Engineer: How does this starting nanobody sit on its target, a bacterial Smr domain-containing protein?

Target: MRLDLHGFSIHDAWRFFHQWVQEAQKDNTVKSVTVVTGQGQIYDELPRWCENMSFVRTVQPHFGRGAYQINFYKNRRV

Starting design: QVQLQESGGGLVQAGGSLRLSCAASGRTSSIDSMGWFRQAPGKEREFVATVDRFGIGTVYADFVKGRFTLSRDNAKNMVYLQMNSLKPEDTAVYYCGAALTFNRGSRTEYYDYWGQGTQVTVSS

Computed backbone of the complex, before any changes:
């Protein structure tokens, strides 16, 4: 499952990411998602956006700079 | 393996309305985004609108804002394009596309599957 935030303003990227990842994590069969950010401000901010998300286990750079893999905990409340 | 089938095209007078439908079948659980493109003779395929799998983001090309409305019914694996206030310039073959990744971009390369197209003709 992938989300591409290219072409978003930072504010729109934050809003869509927050809503999208909350929906994605509701499916307990989804263990991780890939988020393409580009190499600018969205990339720099995305780990901070995840800090208050209790269902996020780890946030790892993916394909170098430009994307993240976000891993979820196995057992999640919806 | 996803198959897409468009319907609802036809001939309409300027100012009229049409509703396009796109039915997805096959491995539809893998689809994130569904959208519409169009192609007039002698032109490249042009982005019209797209929506994510959760229905929380809908993006329209600037030229169709306010006239077209995209909607999605995941229970039926359908997307719909309601086209109002049609102009002769809207005459084109309209293609449904599906992508494994949600993207707000207008690039055809983001779409993994395409339908056969449905003709829309707007007479003056």
């Amino acid at each position: 499952m992938r989300l591409d935030l290219h072409g978003f303003s930072i504010h729109d990227a934050w809003r869509f990411f927050h809503q999208w990842v909350q929906e994605a994590q509701k499916d307990n069969t989804v263990k991780s998602v890939t988020v393409v950010t580009g190499q600018g401000q969205i990339y720099d901010e995305l780990p901070r956006w995840c800090e208050n998300m209790s269902f996020v286990r780890t946030v790892q750079p993916h394909f170098g700079r430009g994307a993240y893999q976000i891993n979820f905990y196995k057992n999640r409340r919806v | 393996q996803v198959q897409l089938q468009e319907s609802g095209g036809g001939l309409v007078q300027a100012g009229g309305s049409l509703r396009l439908s796109c039915a997805a079948s096959g491995r539809t659980s893998s689809i994130d985004s569904m959208g519409w493109f169009r192609q007039a003779p002698g032109k490249e395929r042009e982005f019209v609108a797209t929506v994510d799998r959760f229905g929380i983001g809908t993006v329209y090309a600037d030229f169709v804002k306010g006239r077209f409305t995209l909607s999605r019914d995941n229970a039926k694996n359908m997307v719909y394009l309601q086209m109002n206030s049609l102009k002769p310039e809207d005459t084109a073959v309209y293609y449904c596309g599906a992508a494994l990744t949600f993207n707000r971009g207008s690039r055809t390369e983001y779409y993994d599957y395409w339908g056969q197209g449905t003709q829309v003709t707007v007479s003056s």

Analyst: All structures and binding outcomes here are computed, not measured. In the binder's CDR2 loop, R53 rests against target M1, while F54 and I56 cover a target helix around W20. In CDR3, F102 makes backbone hydrogen bonds with target strand residues R2 and D4, and R104 reaches target F8 and D12. Each step is compared with the best design so far, the reference.

Engineer: Is binding preserved, improved or reduced following F54Y/G57M?

Analyst: Predicted binding improves, making this the reference. Y54 keeps target W20, E23 and A24 but loses M1. Glycine only grazed target F16, whereas M57 lies against F8 and F16, plausibly covering more hydrophobic surface. Binder D32 also gains a hydrogen bond to target W20. Neither mutation can take sole credit.

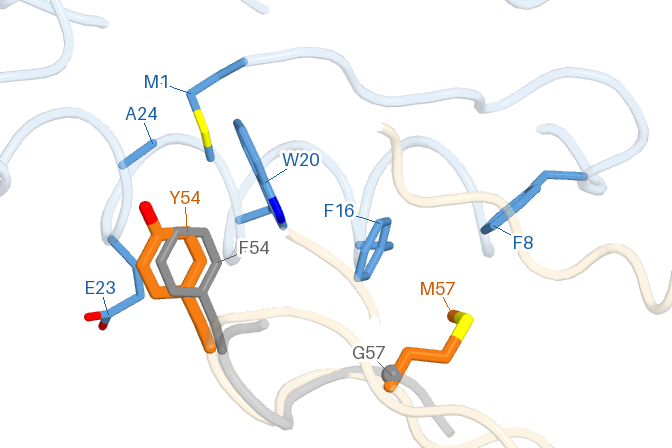
F54Y/G57M, with old side chains gray, new ones orange, and target residues including F8, F16 and W20 blue. Dashes in these pictures mark polar contacts in a single prediction; only those that persist from model to model count as bonds in the text.

Engineer: Is Y54G/R104K an upgrade?

Analyst: No, a large predicted downgrade, with no reliable placement. Glycine removes the ring against the target helix, and lysine may not reproduce arginine's hydrogen bond to the target G7 backbone.

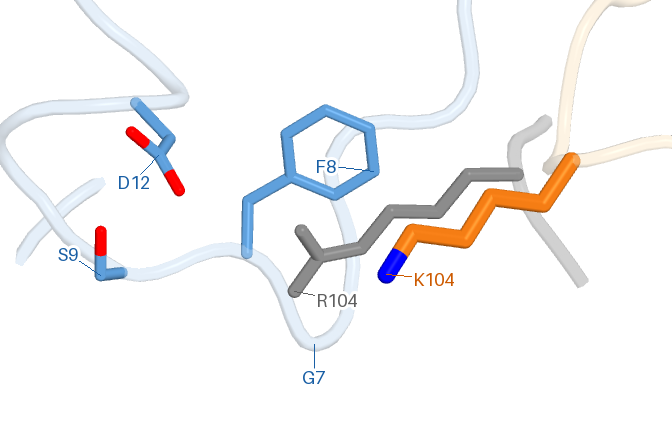
R104K beside target G7, F8, S9 and D12.

Engineer: Is the Y54L/N103S version a better binder?

Analyst: No, it's predicted to be far poorer. Leucine replaces the ring beside target W20, and serine shortens the side chain meeting target D4. The pose is uncertain, so contacts can't assign blame.

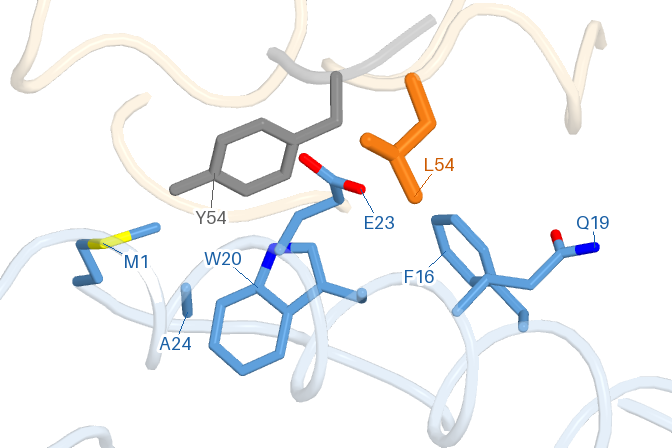
Y54L near target W20, E23 and A24.

Engineer: How does binding fare after F102L/R104I?

Analyst: It's sharply reduced in the prediction, without a dependable pose. F102's ring lay against target L3 and F16, and R104 bonded to target G7. The replacements are hydrophobic but offer neither the ring nor that side-chain donor.

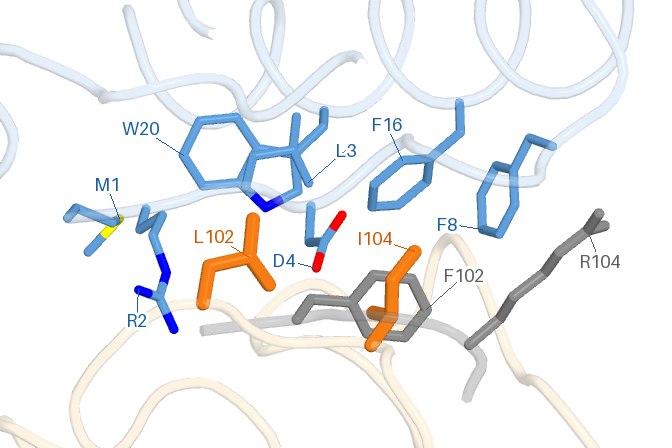
F102L/R104I with target L3, F8 and F16.

Engineer: Would Y54S/T101R be an upgrade?

Analyst: No, a steep computed downgrade, with placement unresolved. Serine probably covers too little of the target helix, while arginine brings positive charge to where threonine touched target R2 and L3.

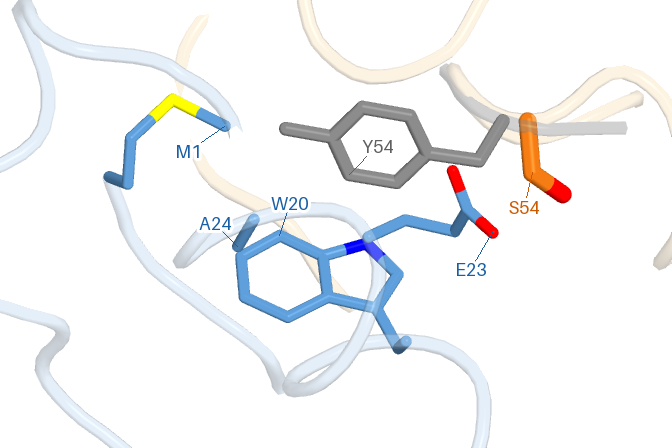
Y54S laid onto the reference pose, near target M1, W20, E23 and A24.

Engineer: Does D32N/F102V make a better binder?

Analyst: No, it's predicted to be on par, so the reference stays. N32 trades the hydrogen bond to target W20 for one to the R2 backbone, and touches M1 and W20. V102 retains the strand pairing and contact with target L3 and F16, suggesting the ring is dispensable here. Binder R53 adds contacts with target D27, T29 and V30.

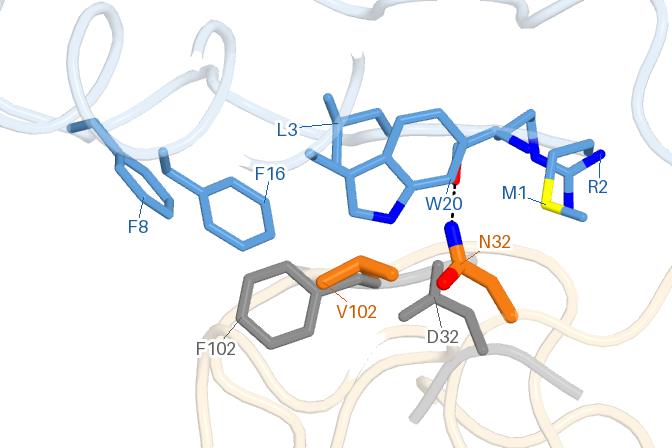
D32N/F102V among target M1, R2, L3, F16 and W20.

Engineer: Does D32V/T101E preserve, improve or reduce binding?

Analyst: Modelled binding is preserved, and the reference stands. E101 forms a salt bridge with target R2, and binder R53 and Y54 engage target D27. However, V32 cannot hydrogen-bond to target W20, and F102 loses its hold on target D4 and F16. Gains and losses may cancel.

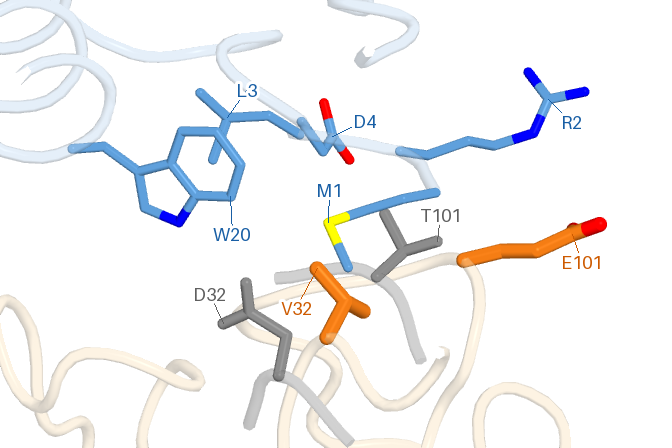
D32V/T101E near target M1, R2, D4 and W20.

Engineer: Is D52N/R104L an upgrade on the reference?

Analyst: No, a large predicted downgrade, with no trustworthy pose. Asparagine removes a charge beside target F16, and leucine's side chain cannot bond to target G7. Either could matter.

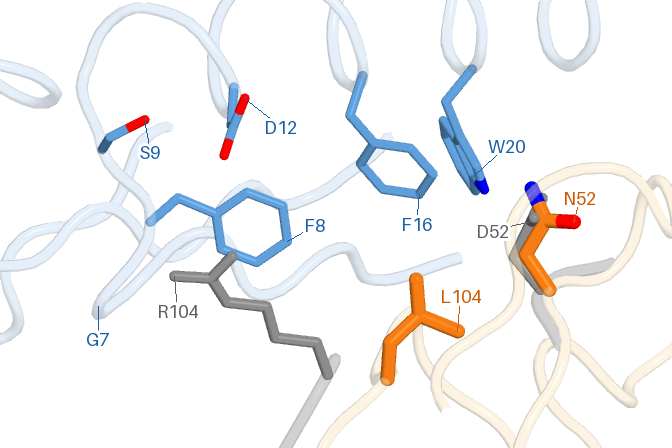
D52N/R104L laid onto the reference pose, with target G7, F8, F16 and W20.

Engineer: Is the S30E/L100R version the better binder?

Analyst: Yes, by prediction, and it becomes the reference. L100 only brushed target R2, whereas R100 pairs with it backbone to backbone, which suggests a shift in the loop rather than charge attraction. Position 30, previously without steady contact, now grazes target M1. Binder N103 also gains a hydrogen bond to target D4.

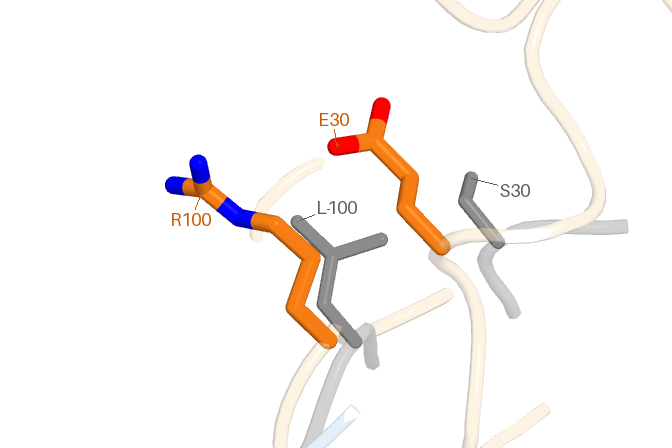
S30E/L100R, with no target residue close enough to be drawn.

Engineer: What happens to binding with D32E/F102V?

Analyst: It's greatly reduced in the model. Position 32 moves from target W20 to M1. V102 keeps its backbone bonds but swaps target F16 for L3 and W20, while binder R100 and N103 lose their bonds to the strand. F102V was tolerated alongside D32N, so glutamate or the changed reference may be responsible.

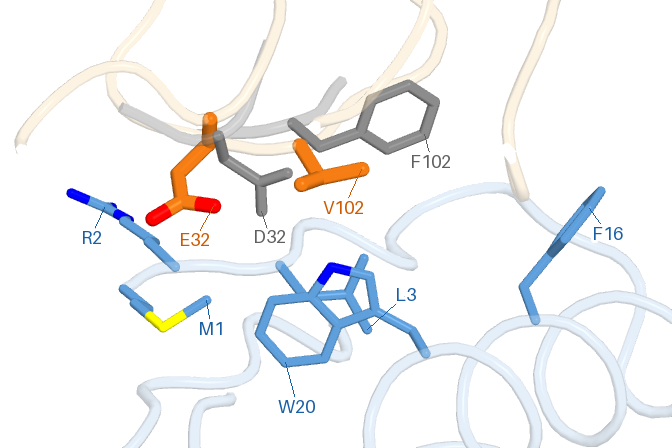
D32E/F102V with target M1, L3, F16 and W20.

Engineer: Does F102Y/R104L count as an upgrade?

Analyst: No, a severe predicted downgrade, leaving the pose unclear. Tyrosine adds a hydroxyl near hydrophobic target F16, and leucine again removes the donor to target G7.

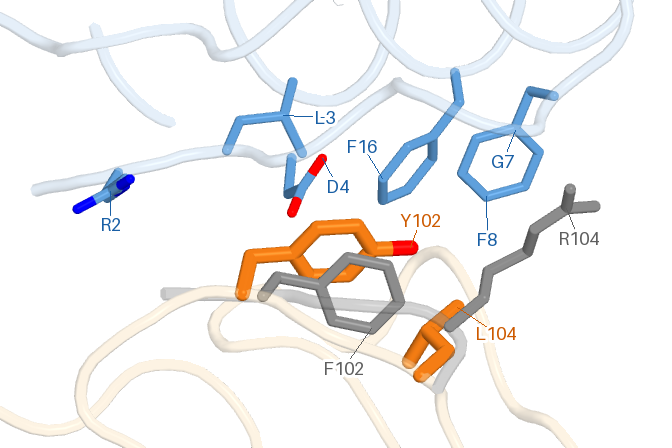
F102Y/R104L near target L3, G7, F8 and F16.

Engineer: Does the D52N/F102Y version bind better?

Analyst: No, it's expected to bind far worse, and has no reliable placement. Both original residues touch target F16, so that patch may be disturbed, though neither mutation is isolated.

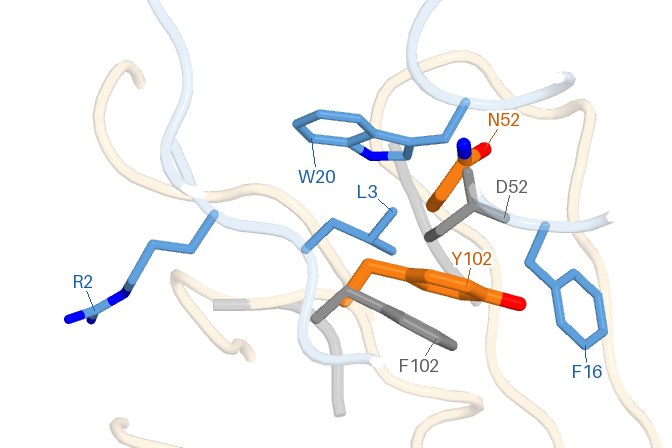
D52N/F102Y beside target R2, L3, F16 and W20.

Engineer: Is binding preserved, improved or reduced with Y54E/R104L?

Analyst: Heavily reduced, by prediction, with no settled pose. Glutamate replaces the ring with a negative charge that target E23 might repel, and arginine's bond to target G7 is again unavailable.

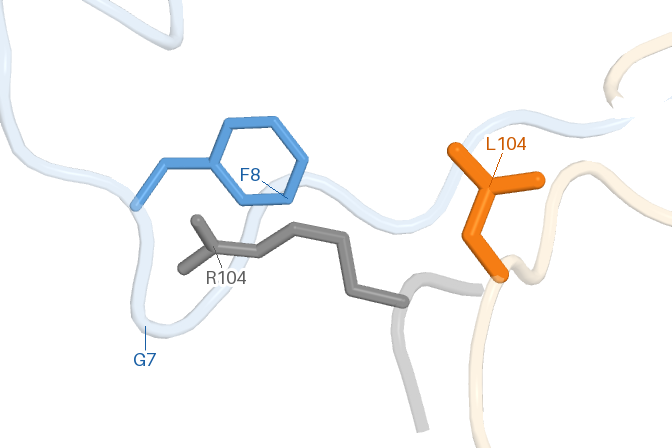
R104L laid onto the reference pose, beside target G7 and F8.

Engineer: Is Y54L/T101F an upgrade?

Analyst: No, a large computed downgrade, with uncertain placement. Leucine may fit the target helix less well than tyrosine, and phenylalanine may crowd target R2, L3 and D4, where threonine sat.

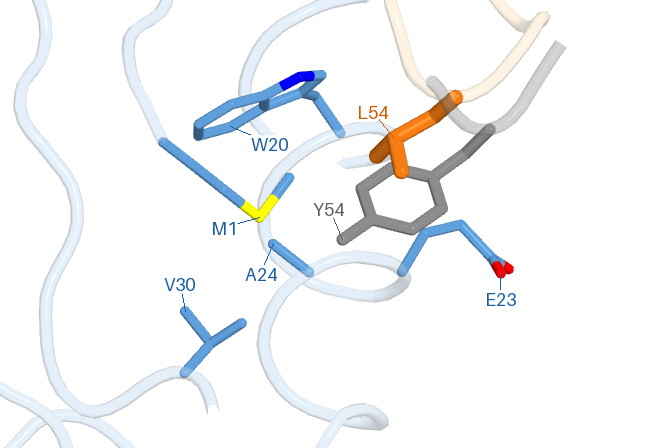
Y54L with target M1, W20, E23, A24 and V30.

Engineer: Does D52Y/R100K give a better binder?

Analyst: No, a far poorer one in the prediction, without a clear pose. Tyrosine may be too bulky where D52 meets target F16 and W20. R100 bonded through its backbone, so the contacts don't explain any effect of lysine.

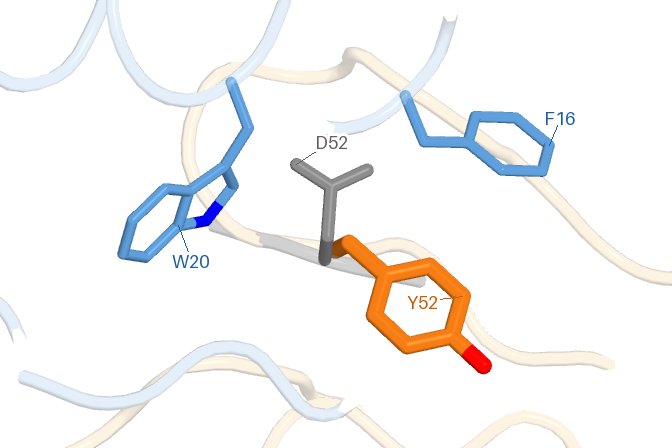
D52Y beside target F16 and W20.

Engineer: How does binding respond to D32A/N103S?

Analyst: Predicted binding improves greatly, giving a new reference. A32 contacts target M1 instead of W20, and S103 only skims target D4, giving up asparagine's hydrogen bond. Binder R53 gains a hydrogen bond to target T29 and contact with V30. The smaller side chains may together let the binder settle more favorably.

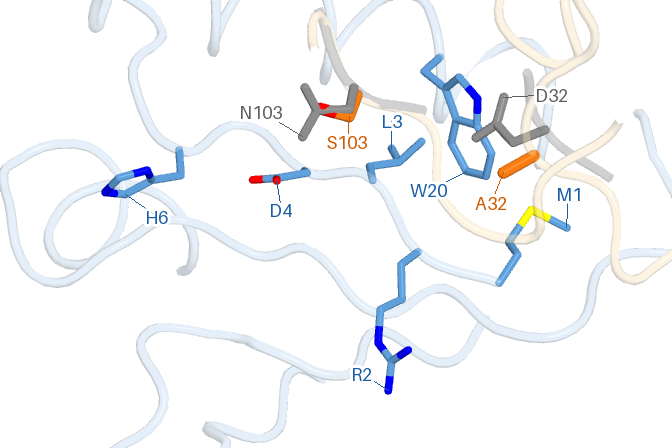
D32A/N103S near target M1, D4, H6 and W20.

Engineer: Which design is best overall?

Analyst: This one, carrying S30E/D32A/F54Y/G57M/L100R/N103S. It's predicted to bind far better than the start, with a confidently modelled interface.

Final design: QVQLQESGGGLVQAGGSLRLSCAASGRTSEIASMGWFRQAPGKEREFVATVDRYGIMTVYADFVKGRFTLSRDNAKNMVYLQMNSLKPEDTAVYYCGAARTFSRGSRTEYYDYWGQGTQVTVSS

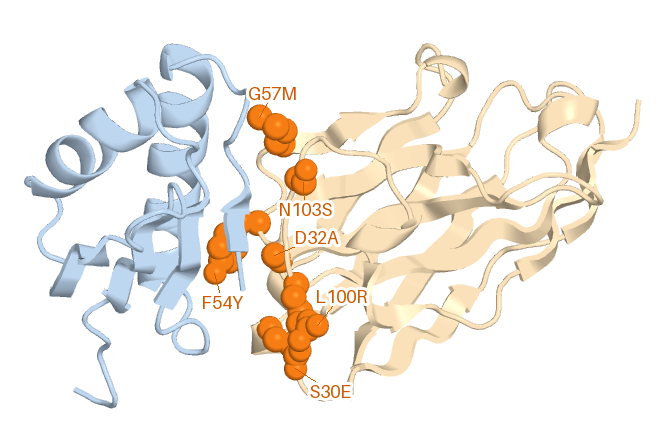
The whole final complex, with the target pale blue, the binder pale orange, and side chains that differ from the start as orange spheres.

Engineer: What does this target want from a binder?

Analyst: The predictions favor covering its aromatic surface and pairing with its strand. In CDR2, that means an aromatic Y54 against target W20, E23 and A24, with hydrophobic I56 and M57 around target F16 and F8. Compact D52 also meets target F16, while R53 supplies a salt bridge to target D27 and a hydrogen bond to T29.

In CDR3, the backbones of R100 and F102 hold the target strand at R2 and D4. Position 102 suits a hydrophobic side chain, with phenylalanine the safest, and R104 reaches target G7 and F8. Small residues at binder positions 32 and 103 are favored as a pair.

The predictions disfavor every variant that removes the ring at binder position 54, replaces D52 or R104, or puts a bulky arginine or phenylalanine at 101. Those mutations all come with partners, so their individual costs remain inferences.